# A nanobody against the helices and N-terminal loop of Killer protein

The surface that this nanobody covered on Killer protein comprised two helical stretches, the N-terminal loop and an aspartate on a strand.

Target sequence: MAIVSFKHKGLKLFYTTGSTKAIRPDHVKKLRVILTALTSATTPDMLRAPAFKMHPLKGELTGYYSIWVNGNWRVTFRFIGTDVELVDYQDYH

Starting nanobody: DVQLQASGGGSVQAGGSLRLSCVASQNILGIFAMGWYRQVPGSQRERVALIVNFGTFYAGSVEGRFTISRDNAKNSIYLQMNNLKPEDSAVYYCRAFRDRSYWGQGTQVTVSS

Co-folded model of the target and the binder:
């Protein structure tokens, strides 16, 4: 499993360079754990850790999944084959 | 587009070592992840190693024997393969992730017992 694309430019920058410019400081540790899991997992089942609260989205985001970051913040993504794509990071209030 | 050229394959005896190289046609500073994959005939490509800003990741079957590294100045990644086994025989491909996924041409690794 690997991340093949991002929707969120700041998260992409964090992933590629470590820059936290567009990342909340209190999310940095959790985002590393989430991005590590999205990069290293060999099966989708490895993403079902309890701390992730992973669940499918509905409506216009049908086909996407959500992983809990903190508060109302989520990482969302879609599977493409054995990889993940369109990784986003946003506040869902 | 990113073009990738893999090299360093060859034949070795079991227990031997090889080093694979992959050179990108563009500056790899804009490439957020790169990796090595392998394929035997009749199977899907499997991830062997991946390198990103905050870490490296390995298949369980190669952990402790293979080391991925990245040289941004040379626009290259490497795979140091030690203690090679016959089951490591495959075509090895490098992969880069930028705006999308890009694949290099394969390089054959053959490990004889």
């Amino acid at each position: 499993m690997a991340i093949v694309s991002f929707k969120h430019k700041g998260l992409k920058l964090f992933y590629t360079t470590g820059s936290t410019k567009a990342i909340r400081p209190d999310h940095v540790k959790k985002l590393r754990v989430i991005l590590t899991a999205l990069t290293s997992a060999t099966t989708p089942d490895m993403l079902r850790a309890p701390a992730f609260k992973m669940h499918p989205l509905k409506g216009e985001l049908t086909g996407y999944y959500s992983i809990w970051v903190n508060g109302n913040w989520r990482v969302t993504f879609r599977f493409i084959g054995t990889d993940v794509e369109l990784v986003d990071y946003q506040d869902y209030h | 587009d990113v073009q990738l050229q893999a090299s360093g394959g060859g034949s070795v005896q079991a227990g031997g070592s090889l080093r694979l190289s992959c050179v990108a046609s563009q500056n790899i500073l804009g490439i957020f992840a790169m990796g090595w994959y392998r394929q035997v005939p009749g199977s899907q490509r499997e991830r062997v190693a991946l390198i990103v800003n905050f870490g490296t990741f390995y298949a369980g079957s190669v952990e402790g024997r293979f080391t991925i590294s990245r040289d941004n100045a040379k626009n290259s990644i490497y795979l140091q393969m030690n203690n090679l086994k016959p089951e490591d025989s495959a075509v090895y491909y490098c992969r880069a992730f930028r705006d999308r996924s890009y694949w290099g041409q394969g390089t054959q690794v053959t490990v004889s017992s």

Numbering runs sequentially along each chain, without an antibody scheme. Every structure and binding outcome here came from computation, not experiment. Each variant was built on and compared with the parent sequence, meaning the best design up to that point.

## CDR2 and the target helices

The first variant combined N53T and F54I. N53 had rested against target T16 and T17 and hydrogen-bonded to the T17 backbone, while F54 lay against target Y15 and L35. Predicted affinity fell. No reliable pose emerged, so any loss of reach from these β-branched side chains remained conjecture.

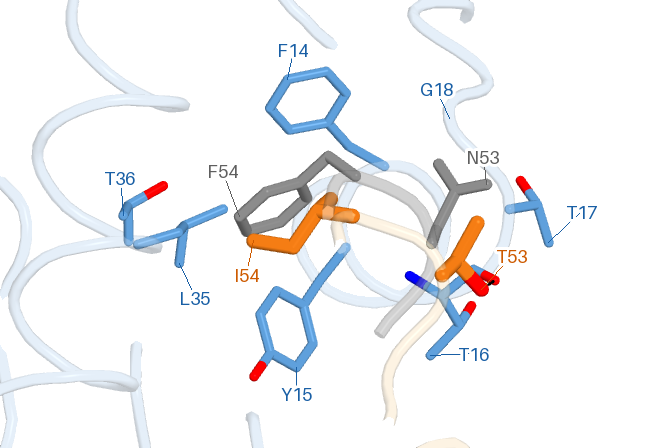
N53T and F54I near target Y15, T16, T17 and L35, with old side chains in gray, new ones in orange and target residues in blue. In every panel, a dashed line is a polar contact in that particular model; the text counts only contacts that most of the models share.

Next came V52I and F57W, where the valine had touched target Y15 and the phenylalanine had covered target T36, T39 and S40. This pair was predicted to bind worse. Both substitutions added bulk and may have crowded the helices, but the complex was too uncertain to tell.

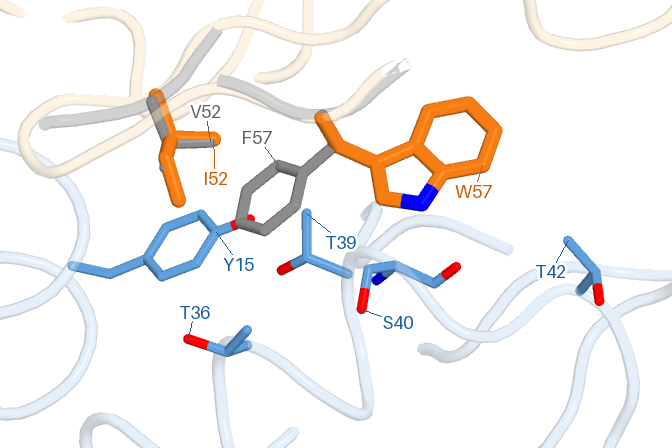
F57W and V52I, laid onto the parent's pose, beside target Y15, T36, T39 and S40.

V52G with N53M removed the side chain touching target Y15 and replaced the amide beside target T16 and T17. The modelled interface deteriorated. Glycine could have loosened the loop and methionine lacks the amide's polar groups, though no dependable pose supported either explanation.

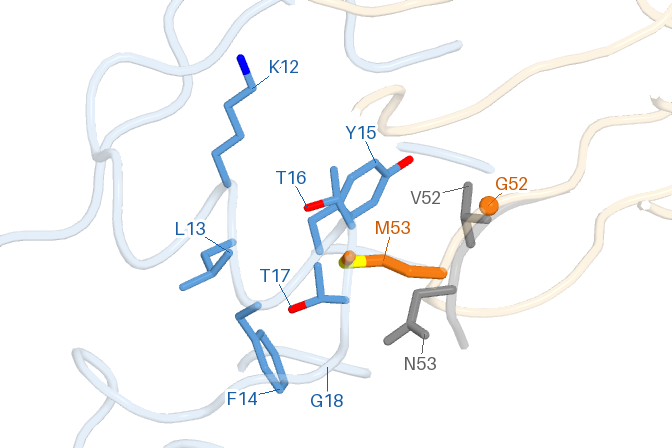
N53M and V52G, laid onto the parent's pose, near target Y15, T16 and T17.

## Around the target's N-terminal loop

F32Q in CDR1 was paired with F97Y in CDR3. F32 had nestled among target F6, K12, Y15 and T16, and F97 had leaned on target A2 and V4. The substitutions were predicted to diminish binding, and the nanobody could not be placed with confidence. Losing the well-surrounded F32 ring was a plausible cause, but the new tyrosine could also have contributed.

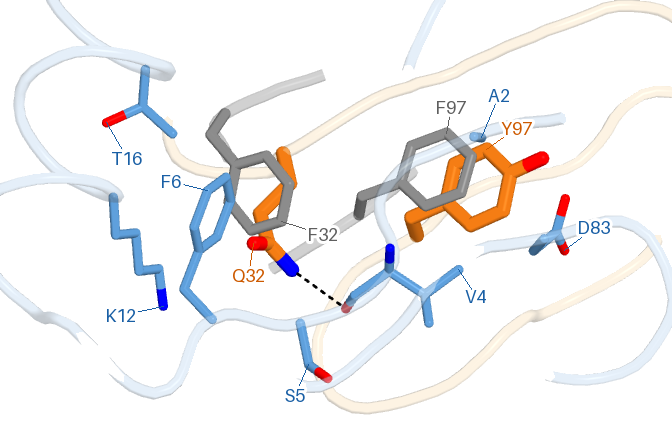
F32Q and F97Y with target A2, V4, F6, K12 and T16.

V52T and F97I then altered the valine beside target Y15 and the ring over target A2 and V4. Predicted affinity rose sharply, and this variant became the parent sequence. T52 only grazed target Y15 and T39, and I97 kept the V4 contact. Elsewhere, binder F32 gained target V4, and binder F54 gained target F14 and R32. The smaller residue at 97 may have let the nanobody settle closer, although neither substitution was tested alone.

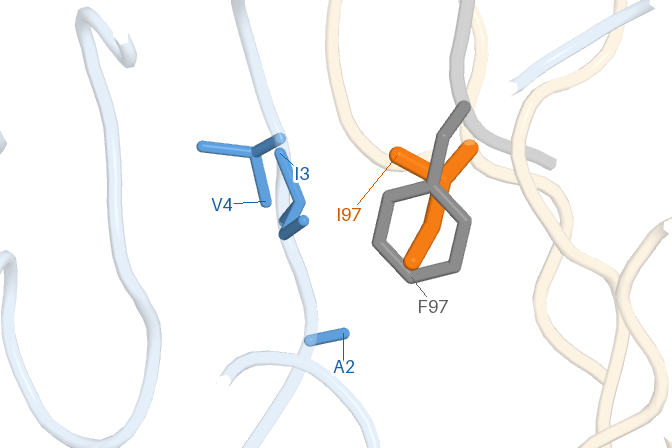
F97I beside target A2, I3 and V4.

## Along the helical face

F57L, on its own, replaced the ring spanning target T36, T39 and S40. The variant was predicted to bind worse. Leucine still met T39 and S40 but lost T36, suggesting that hydrophobicity was not enough and that this helix suited the breadth of a flat ring.

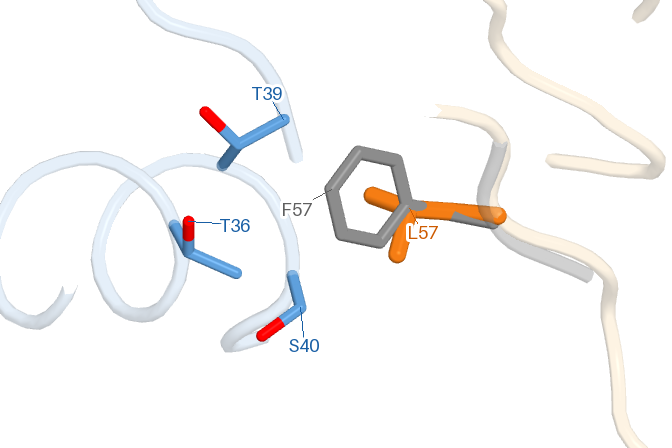
F57L against target T36, T39 and S40.

I28T was combined with N53Y. I28 in CDR1 had no persistent contact with the target, and N53 in this parent touched only target T16. The modelled interface improved, so both substitutions were carried forward. Y53 stretched across target T16, T17 and G18 and hydrogen-bonded to the T17 backbone, while binder F32 lost target V4. Since T28 also stayed clear of the target, the tyrosine's wider coverage was the likelier, though unproven, explanation.

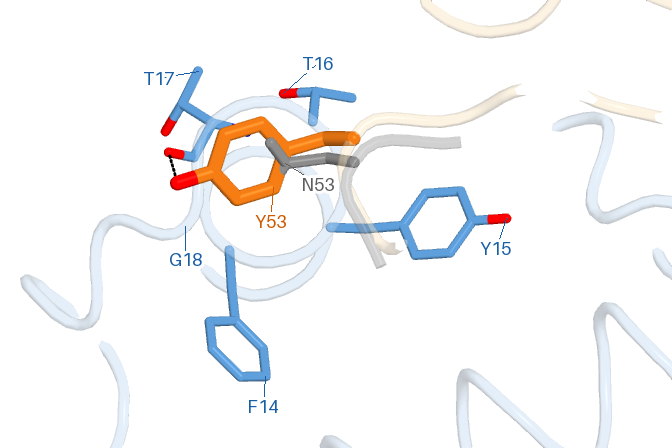
N53Y alongside target T16, T17 and G18.

T52P and F57Y changed the threonine that skimmed target Y15 and T39 and the ring on target T36, T39 and S40. Predicted affinity fell steeply. Proline might have distorted CDR2, or the added hydroxyl might have fitted poorly against the helix; without a trustworthy pose, the two could not be distinguished.

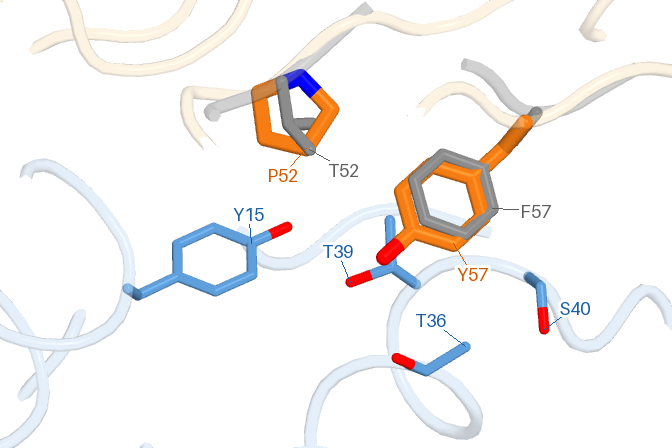
F57Y and T52P near target Y15, T36, T39 and S40.

Another variant joined Y53F to R95M. Y53 had covered target T16 to G18 and bonded to the T17 backbone, and R95 in CDR3 had formed a salt bridge with target D83. The pair was predicted to diminish binding greatly. F53 preserved the packing but not the hydrogen bond, M95 found no lasting partner, and binder L50 lost target A2. The missing polar interactions probably mattered, particularly the charge pair.

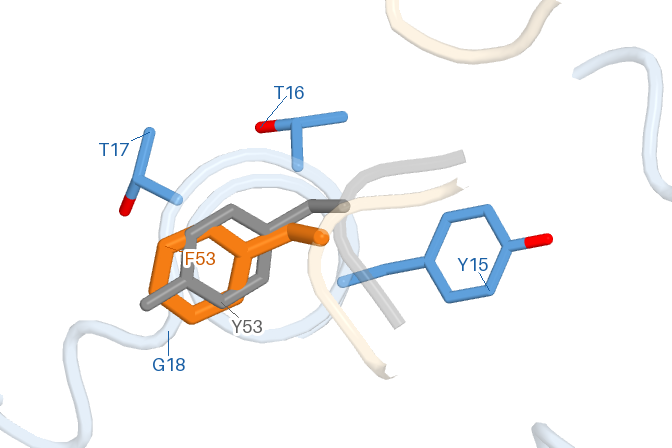
Y53F beside target T16, T17 and G18.

T52N alone revisited the light contact with target Y15 and T39. The modelled interface deteriorated, even though N52 made a hydrogen bond to Y15. The contacts did not explain this, although an amide is costly to strip of water and a new bond need not repay that cost.

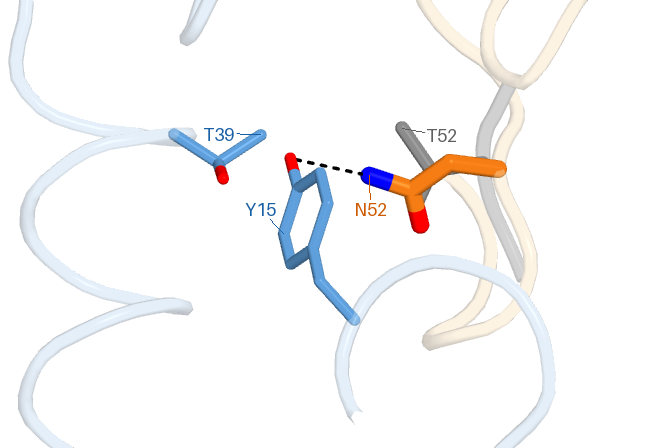
T52N with target Y15 and T39.

## The margins of CDR3 and CDR1

R98S shortened a CDR3 arginine that had just brushed target K12. It was predicted to boost binding and joined the parent sequence. S98 made no regular contact itself, but binder F32 gained target I3 and V4, and binder D99 gained target S5, while binder L50 lost target A2. Removing a bulky positive side chain near a lysine may have eased repulsion and let its neighbours approach the N-terminal loop.

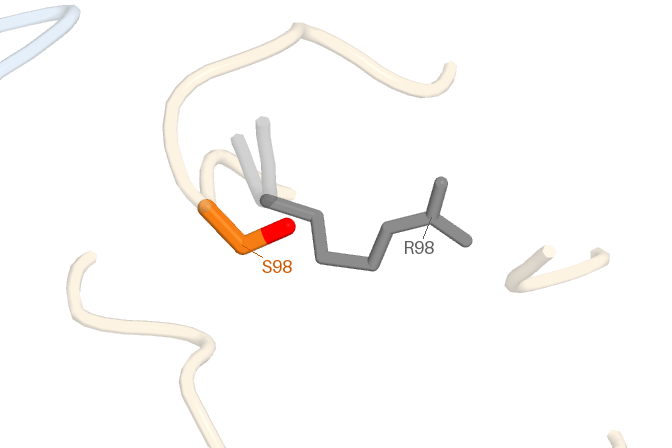
R98S, with no target residue close enough to be drawn.

L29G removed a CDR1 side chain that had no consistent target contact. Predicted affinity fell. G29 likewise stayed off the target, yet binder D99 lost its packing against target S5 and K12 and its hydrogen bond to the target F6 backbone. The leucine may have supported the loops from within the nanobody.

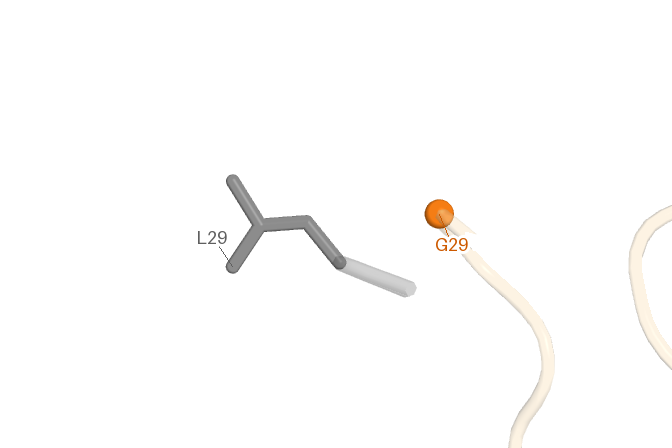
L29G, with no target residue near enough to show.

## Across the binding loops

F54D and F57S exchanged two CDR2 rings for small polar groups. F54 had contacted target F14, Y15, R32 and L35, and F57 had covered target T36, T39 and S40. The variant was predicted to bind far worse, and no credible pose was found. The loss of so much nonpolar surface was the likely cause, and placing an aspartate near target R32 evidently did not compensate.

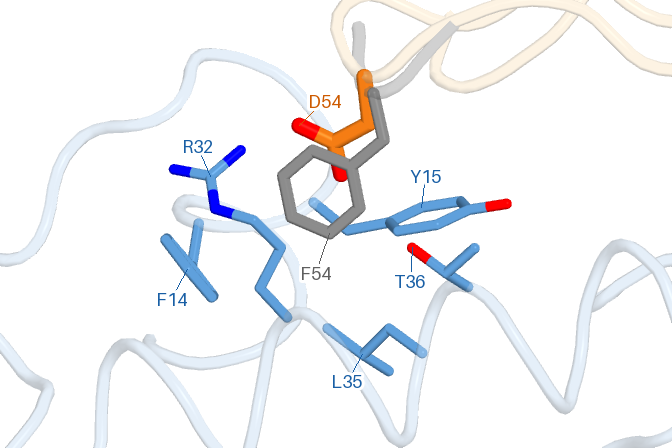
F54D, laid onto the parent's pose, among target F14, Y15, R32 and L35.

G30S added a side chain at a CDR1 position in glancing contact with target K12. Predicted affinity was essentially unchanged, and the parent sequence was retained. S30 lightly touched target T16. Binder D99 traded its target S5 contact and F6 hydrogen bond for a backbone-to-backbone bond with target V4, so gains and losses may have cancelled.

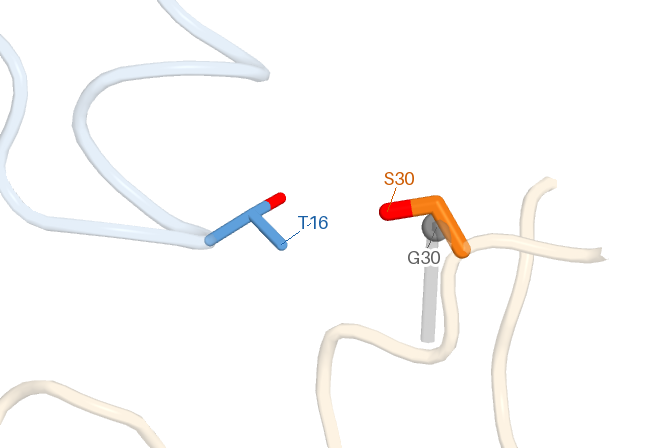
G30S next to target T16.

Y53R came with D99G. Y53 lay across target T16 to G18, while D99 touched target S5 and K12, hydrogen-bonded to the F6 backbone and formed a salt bridge with K12. The modelled interface deteriorated. R53 kept T16 and T17 but not G18, G99 offered only a backbone bond to target V4, and binder F32 lost target I3. Either the narrower coverage at 53 or the missing carboxylate could have been responsible.

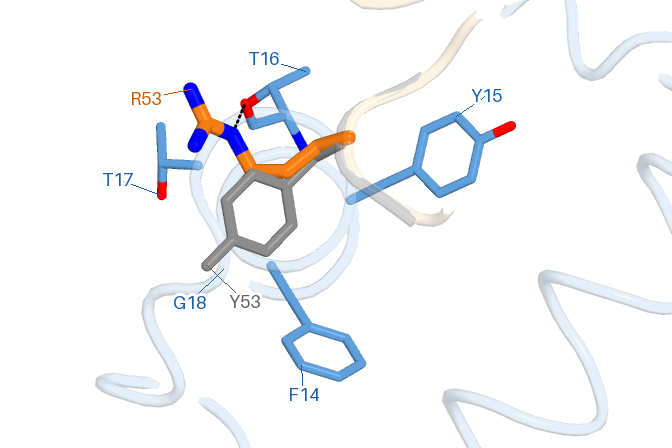
Y53R near target T16, T17 and G18.

T52L and R95N replaced the threonine against target Y15 and the arginine paired with target D83. Predicted affinity fell a long way. L52 still met Y15, but N95 had no stable target contact, and binder F32 lost target I3, V4 and F6. A new hydrogen bond from framework R47 to target S40 did not make up the difference. As with R95M, the broken salt bridge was a likely contributor, though the larger leucine might also have shifted the nanobody.

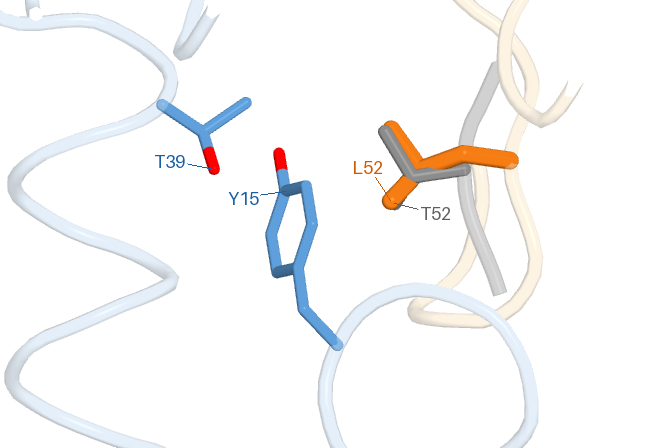
T52L beside target Y15 and T39.

## The assembled interface

The best design overall carried I28T, V52T, N53Y, F97I and R98S. It was predicted to bind far better than the starting nanobody, and its interface was modelled with confidence.

Final nanobody: DVQLQASGGGSVQAGGSLRLSCVASQNTLGIFAMGWYRQVPGSQRERVALITYFGTFYAGSVEGRFTISRDNAKNSIYLQMNNLKPEDSAVYYCRAISDRSYWGQGTQVTVSS

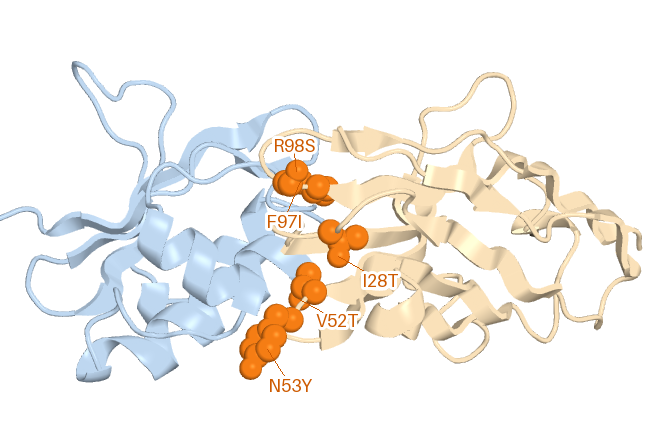
The whole final complex, with the target in pale blue, the binder in pale orange and side chains that differ from the start as orange spheres.

The predictions favored aromatic coverage of this target's helices. Binder F32 bridged the N-terminal loop and target K12, Y15 and T16; Y53 covered target T16 to G18; F54 met target F14, Y15, R32 and L35; and F57 spanned target T36, T39 and S40. Compact residues fared best in between, with threonine at 52 against target Y15 and isoleucine at 97 against target V4. Around this packing, the favored design paired R95 with target D83 and D99 with target K12, while R47 hydrogen-bonded to the backbone of target M1 and T39.

Single substitutions argued for serine over arginine at 98, and against leucine at 57, asparagine at 52 and glycine at 29. With less certainty, because the evidence came from paired substitutions, the predictions also disfavored giving up either salt bridge or replacing the rings at 32, 54 and 57 with polar side chains.